Designing a minibinder for a Streptomyces DUF6415 protein

The target is a DUF6415 family natural product biosynthesis protein from Streptomyces, or possibly one domain of it. Its site spans helices and adjoining loops, with nonpolar side chains beside positively charged arginines.

Target sequence: MTTSSTPAAEPIDFTQIESAVDRALSWRTVTPPFPGMTGLEPVLLRHVGQLLRFVEQRADELPRHSVGRALCDSAVNRTHEVLAAGPCGTTDQARADYVYDLGRVCSRLLGNVPGARP

Starting binder, 74 residues: MFDRKFVLSQIAARIDELERRNITWKLNEPDEDGLAALPATGISRDDMDGLKKLPDESLMILYASLERTIAANA

All structures and binding outcomes here are computed estimates, and none has been measured. Each round edits the template, meaning the best binder so far.

1. Are p.Leu27Lys, p.Ile43Asn, p.Asp46Phe and p.Leu51Phe together a predicted downgrade? Binder Leu27 rests on target Val67, Ile43 and Leu51 meet target Leu71, and Asp46 forms a salt bridge with target Arg104. Result: Yes, a large one. No reliable pose emerges. Lost nonpolar packing and lost charge pairing could both contribute.

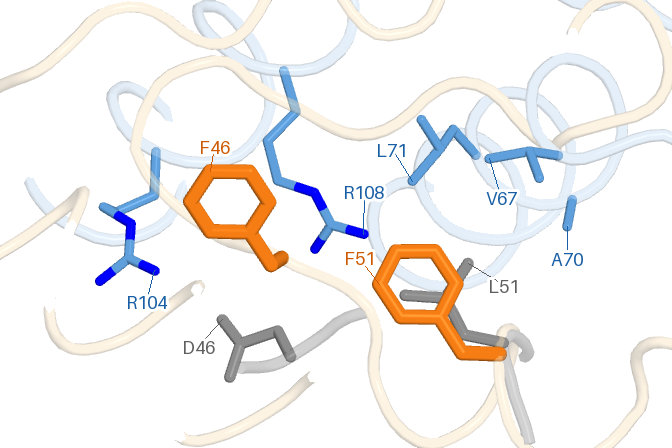
Edits p.Asp46Phe and p.Leu51Phe (old side chains gray, new orange) are overlaid on the template's pose near target Leu71 and Arg104 (blue). In every panel, a dashed line is a polar contact in that particular model; only those that persist from model to model count as bonds in the text.

2. Should we expect p.Gly42Ala with p.Leu51Asn to boost binding? Binder loop residue Gly42 has no steady partner, while Leu51, in helix 2, touches target Leu71. Result: No, expect a steep decline. The binder's placement becomes uncertain, perhaps because polar asparagine suits the target leucine poorly.

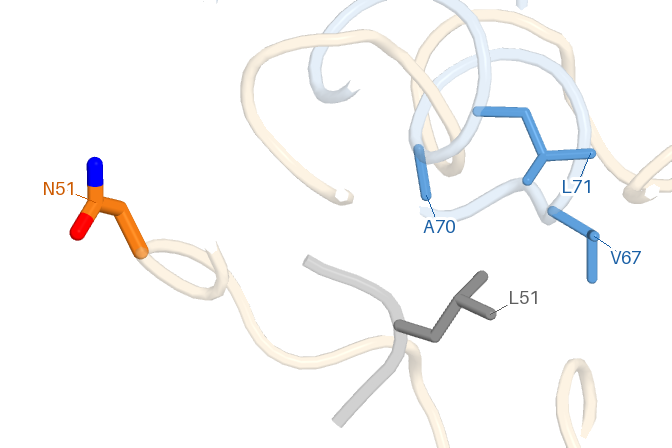
Edit p.Leu51Asn is overlaid near target Val67, Ala70 and Leu71.

3. Is the predicted effect of p.Leu38Tyr with p.Gly42Ser enhancing, neutral or detrimental? Binder Leu38, in strand 2, lies against target Pro114, and Gly42 lacks a partner. Result: Enhancing, and both enter the template. Tyr38 meets target Leu62 instead, and Ser42 reaches target Gly111. Either contact could explain the gain.

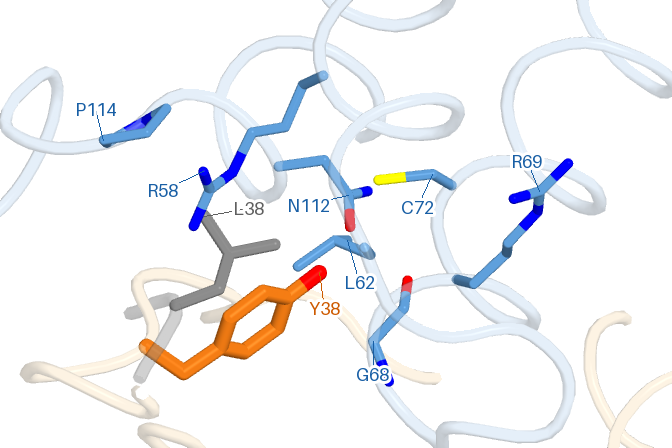
Edit p.Leu38Tyr appears with target Arg58, Leu62 and Pro114.

4. Should p.Leu27Arg count as a predicted downgrade? Binder Leu27, in strand 1, sits against target Val67. Result: Yes, a severe one. Arg27 only grazes target Gly68, Leu71 and Asn112, and the binder shifts, losing the backbone hydrogen bond from its Thr41 to target Gly111. A charged side chain probably replaces leucine poorly against valine.

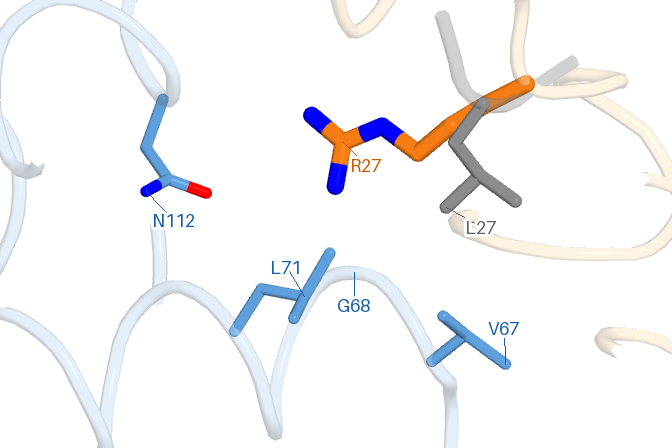
Edit p.Leu27Arg appears with target Val67, Gly68, Leu71 and Asn112.

5. Is a boost likely from p.Leu27Phe, p.Tyr38Glu, p.Asp47His and p.Gly50Leu? Binder Leu27 and Tyr38 touch target Val67 and Leu62 respectively, Asp47 engages target Leu71, Ser74 and Arg108, and Gly50 brushes target Ala70. Result: No, expect a sharp decline. No dependable pose remains, possibly because of added bulk or the removal of Asp47's charge.

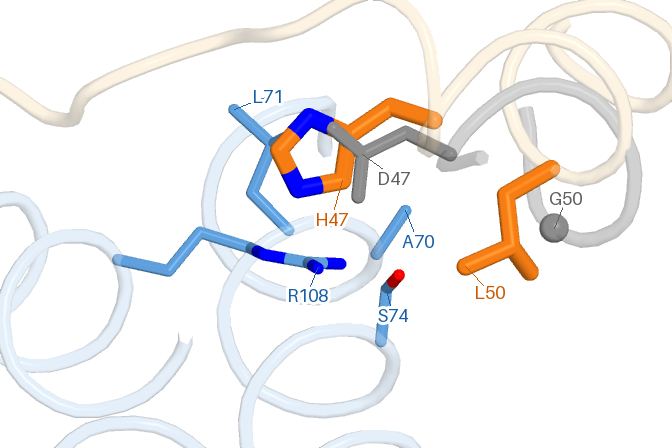
Edits p.Asp47His and p.Gly50Leu appear with target Ala70, Leu71, Ser74 and Arg108.

6. How should we classify p.Pro39Gly with p.Ala40Ser? In binder strand 2, Pro39 rests on target Val113 and Pro114, while Ala40 skims target Leu71, Gly111 and Asn112. Result: Predicted to be enhancing, so both are kept. Ser40 hydrogen-bonds to target Asn112, which may outweigh the packing lost at binder positions 38 and 39.

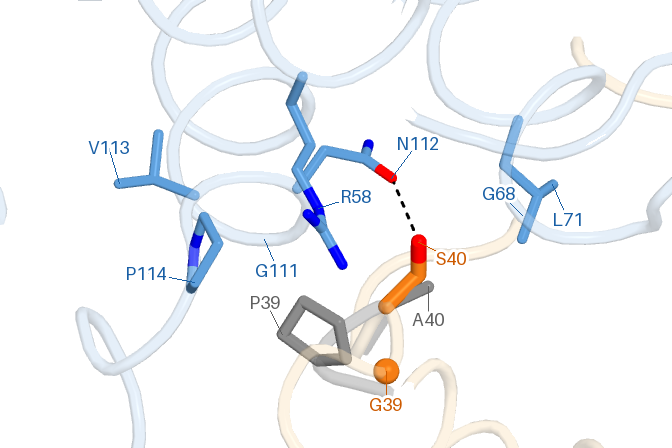
Edits p.Pro39Gly and p.Ala40Ser appear with target Asn112, Val113 and Pro114.

7. Is p.Ile70Leu a downgrade from the template? Binder Ile70, in helix 3, makes no lasting target contact. Result: No, essentially a lateral move in the prediction, and it is not kept. Leu70 also lacks a partner, which likely explains this, although binder Ser40 gains a hydrogen bond to target Gly111.

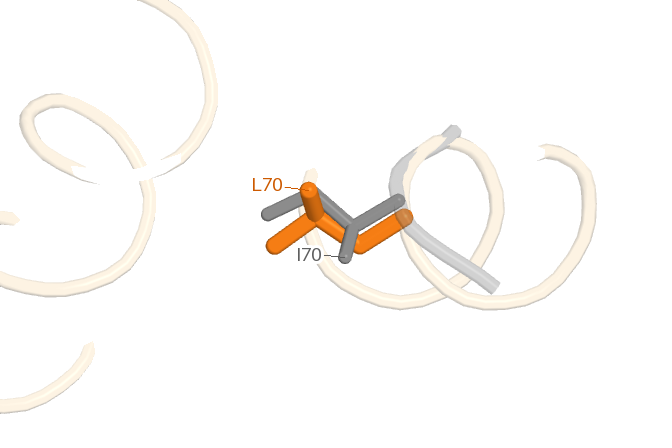
Edit p.Ile70Leu appears with no target residue near enough to draw.

8. Should we expect a boost from p.Asp46Trp with p.Leu54Ile? Binder Asp46 pairs with target Arg104, and loop residue Leu54 covers target His65, Ser66, Val67 and Ala70. Result: No, expect a large drop. The binder cannot be placed reliably. Removing the acid or changing the side chain's branching could be responsible.

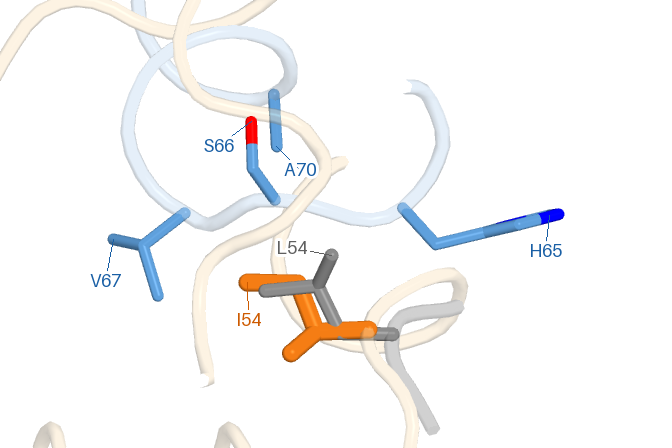
Edit p.Leu54Ile is overlaid near target His65, Ser66, Val67 and Ala70.

9. Is p.Ala37Val enhancing, neutral or detrimental to modelled affinity? Binder Ala37, in strand 2, has no steady partner. Result: Neutral, and the template stands. Val37 grazes target Arg58 and binder Ser40 meets target Leu71, apparently adding too little to matter.

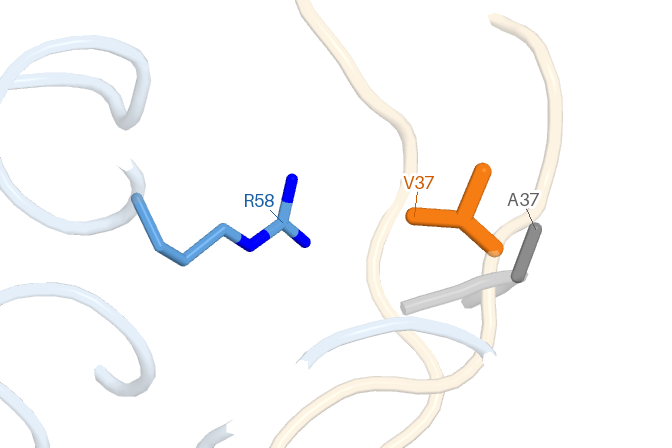
Edit p.Ala37Val appears with target Arg58.

10. Would p.Leu51Lys be a predicted downgrade? Binder Leu51 presses against target Leu71. Result: Yes, a major one. No trustworthy pose is found, suggesting that this nonpolar contact cannot accommodate a charge.

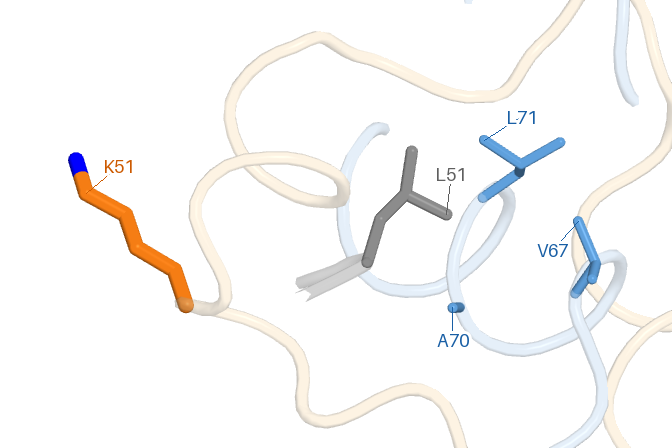
Edit p.Leu51Lys is overlaid near target Val67, Ala70 and Leu71.

11. Is p.Gly34Tyr likely to boost binding? Binder Gly34, in strand 2, makes no consistent target contact. Result: No, expect a steep decline. The pose becomes uncertain. Contacts do not explain this, though there may be no room for a ring.

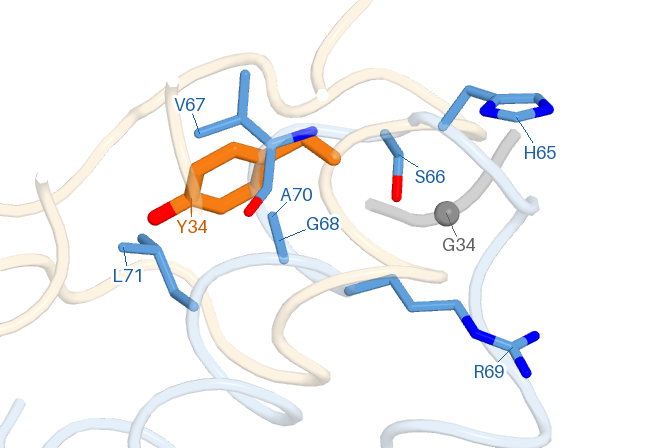
Edit p.Gly34Tyr is overlaid near target residues His65 through Leu71.

12. How does p.Leu27Lys with p.Thr41Ser affect predicted affinity? Binder Leu27 touches target Val67, and loop residue Thr41 hydrogen-bonds to the backbone of target Gly111. Result: Strongly detrimental. Lys27 merely brushes target Gly68, and Ser41 keeps only the bond between backbones. Losing the valine contact is a plausible cause, as in round 4.

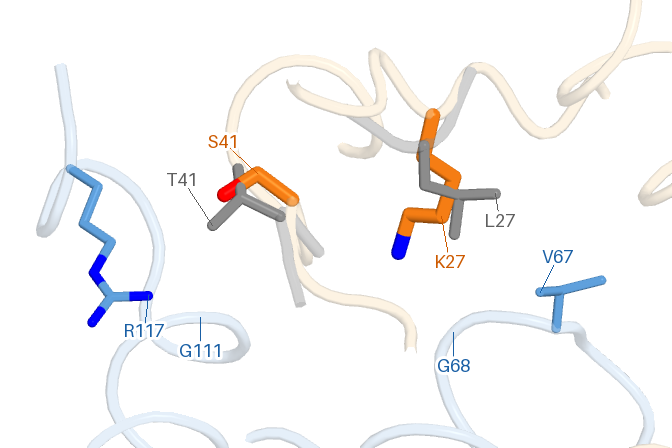
Edits p.Leu27Lys and p.Thr41Ser appear with target Val67, Gly68 and Gly111.

13. Should p.Asp47Leu be considered a downgrade? Binder Asp47, in helix 2, touches target Leu71, hydrogen-bonds to target Ser74 and forms a salt bridge with target Arg108. Result: Yes, a large predicted downgrade. No convincing pose survives, probably because leucine can supply neither polar interaction.

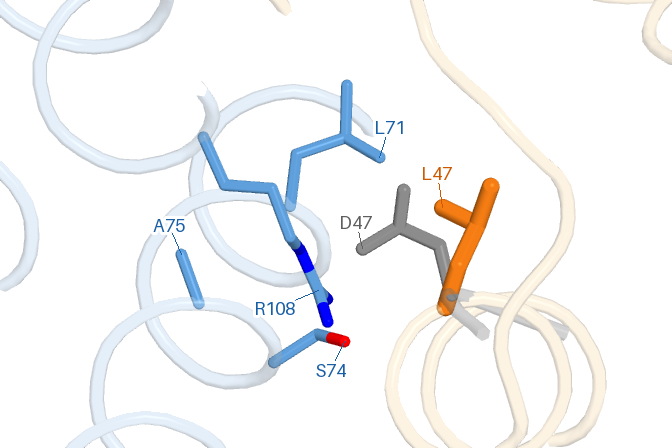
Edit p.Asp47Leu is overlaid near target Leu71, Ser74 and Arg108.

14. Should we expect p.Trp25Phe, p.Asp46Glu, p.Gly50Thr and p.Glu57Ser to boost binding? Binder Trp25 meets target Leu71, Asp46 pairs with target Arg104, Gly50 skims target Ala70, and Glu57 has no steady partner. Result: Yes, a boost is predicted, and all four carry forward. In helix 2, the longer Glu46 reaches target Arg104 and Arg108, while Thr50 settles against target Ala70 and Ser74. Either may help, though neither is tested alone. Phe25 only grazes target Leu71, and Ser57 stays unengaged.

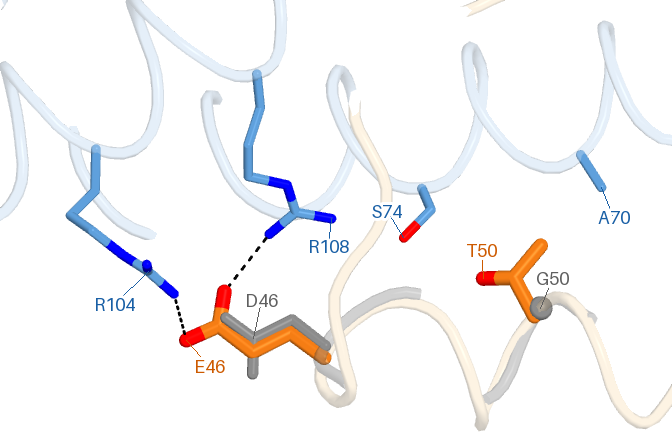
Edits p.Asp46Glu and p.Gly50Thr appear with target Ala70, Ser74, Arg104 and Arg108.

15. Are p.Glu29Val, p.Ser40Glu, p.Ser58Asp and p.Leu62Phe together enhancing, neutral or detrimental? Binder Glu29 hydrogen-bonds to target Val67 and Gly68, Ser40 to target Gly111 and Asn112, and Ser58 to target His65. Binder Leu62 touches target Val67. Result: Predicted to be highly detrimental. Placement becomes unreliable, perhaps because hydrogen bonds to the target backbone are disrupted.

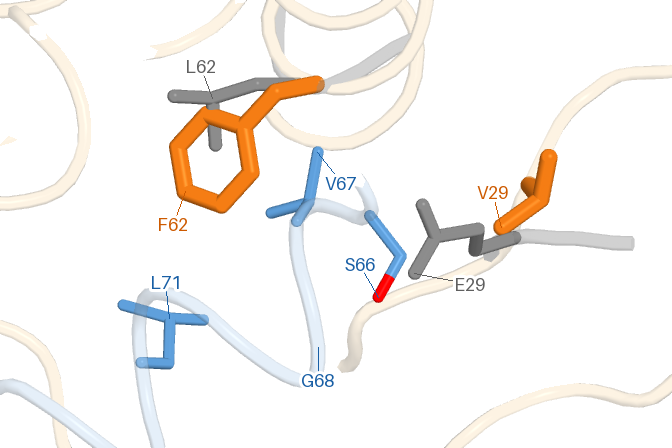
Edits p.Glu29Val and p.Leu62Phe are overlaid near target Ser66, Val67 and Gly68.

16. Is p.Thr41Tyr a downgrade from the template? Binder Thr41 hydrogen-bonds to target Gly111. Result: No, a predicted upgrade, and it is kept. Tyr41 hydrogen-bonds to target Arg58 and nestles against target Arg58, Leu62, Gly68, Leu71 and Cys72. Binder Ser40 trades its earlier hydrogen bonds for one to target Arg58. The ring probably fills space that threonine cannot reach.

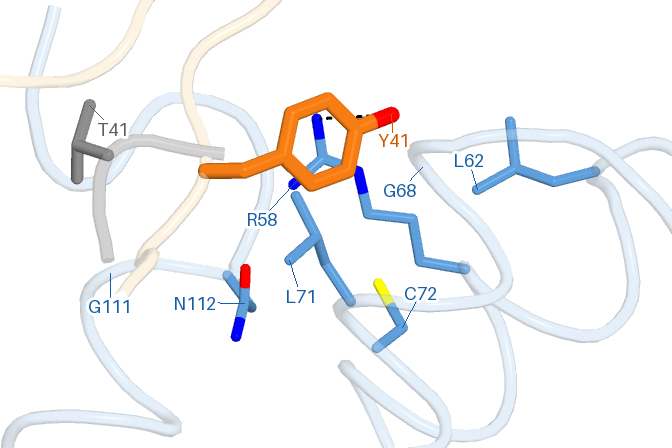
Edit p.Thr41Tyr appears with target Arg58, Leu62, Gly68, Leu71 and Cys72.

17. Is a boost likely from p.Glu29Asn with p.Leu54Phe? Binder Glu29, in strand 1, holds the backbone of target Val67 and Gly68, while Leu54 touches target His65, Val67 and Ala70. Result: No, expect a sharp decline. Phe54 keeps those partners, but Asn29 disengages and binder Glu46 loses target Arg104. Shorter, neutral asparagine may be unable to anchor the strand.

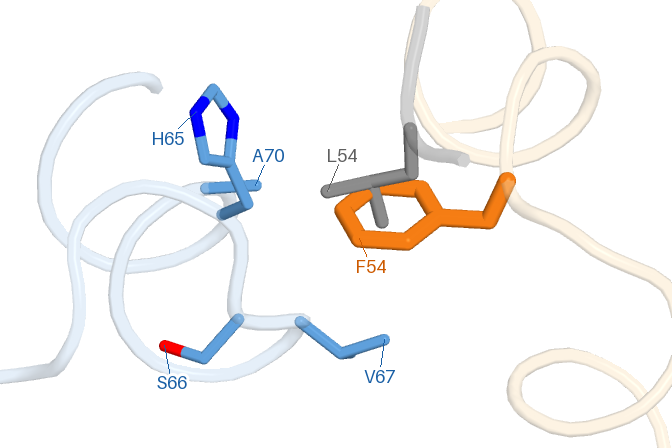
Edit p.Leu54Phe appears with target His65, Ser66, Val67 and Ala70.

18. How should we classify p.Leu51Phe with p.Leu54Phe? Binder Leu51 meets target Leu71, and Leu54 meets target His65, Val67 and Ala70. Result: Detrimental in the prediction, though less so than round 17. Phe51 retains target Leu71, but Phe54 loses target His65, and binder Lys26, Glu32 and Asp47 lose contacts too. The rings seem chemically suitable but oversized.

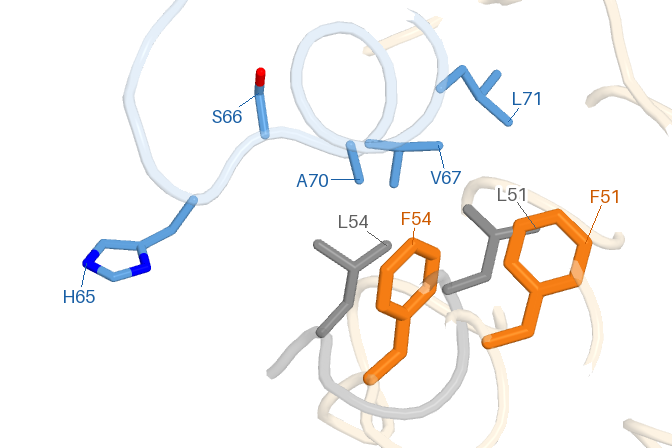
Edits p.Leu51Phe and p.Leu54Phe appear with target His65, Val67, Ala70 and Leu71.

19. Would p.Glu32Met with p.Thr50Ser be a predicted downgrade? Binder loop residue Glu32 lies against target Pro63, and Thr50 against target Ala70 and Ser74. Result: Yes, a large one. The binder docks differently, with Met32 brushing target Ser74 and Ser50 meeting target Leu71, Gly111 and Asn112. Either original residue may help hold the template's pose.

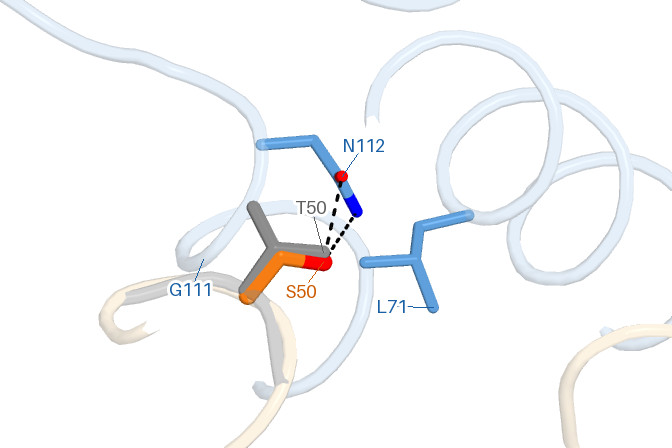
Edit p.Thr50Ser appears near target Leu71, Gly111 and Asn112, with the template laid onto the variant's pose.

The best design is the round 16 template, predicted to bind far better than the start. It carries p.Trp25Phe, p.Leu38Tyr, p.Pro39Gly, p.Ala40Ser, p.Thr41Tyr, p.Gly42Ser, p.Asp46Glu, p.Gly50Thr and p.Glu57Ser.

Final sequence: MFDRKFVLSQIAARIDELERRNITFKLNEPDEDGLAAYGSYSISREDMDTLKKLPDSSLMILYASLERTIAANA

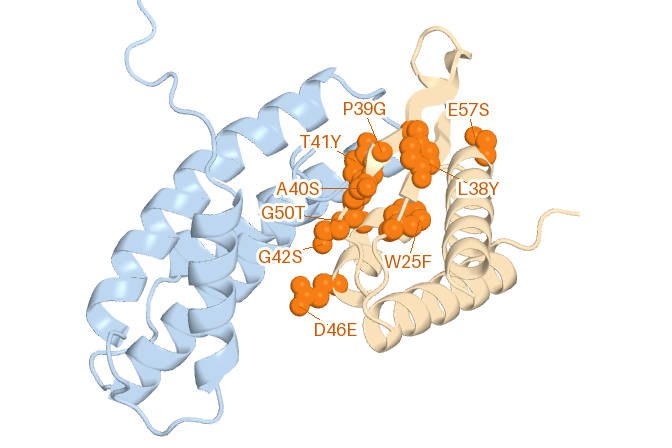
The final complex shows the target in pale blue, the binder in pale orange and the edited side chains as orange spheres.

The predictions favor a nonpolar cover over target Val67 and Leu71, including leucines at binder positions 27, 51 and 54. Beside it, they favor tyrosine at binder position 41, whose ring and hydroxyl suit target Arg58 and its nonpolar neighbours. Acids at binder positions 46 and 47 complement target Arg104 and Arg108. Binder Glu29 against the target backbone and Thr50 against target Ala70 and Ser74 also look useful, though that evidence comes from combined edits. In the binder, the predictions argue against positive charge at 27 or 51, removing the acid at 47, a bulky residue at 34, and rings at both 51 and 54.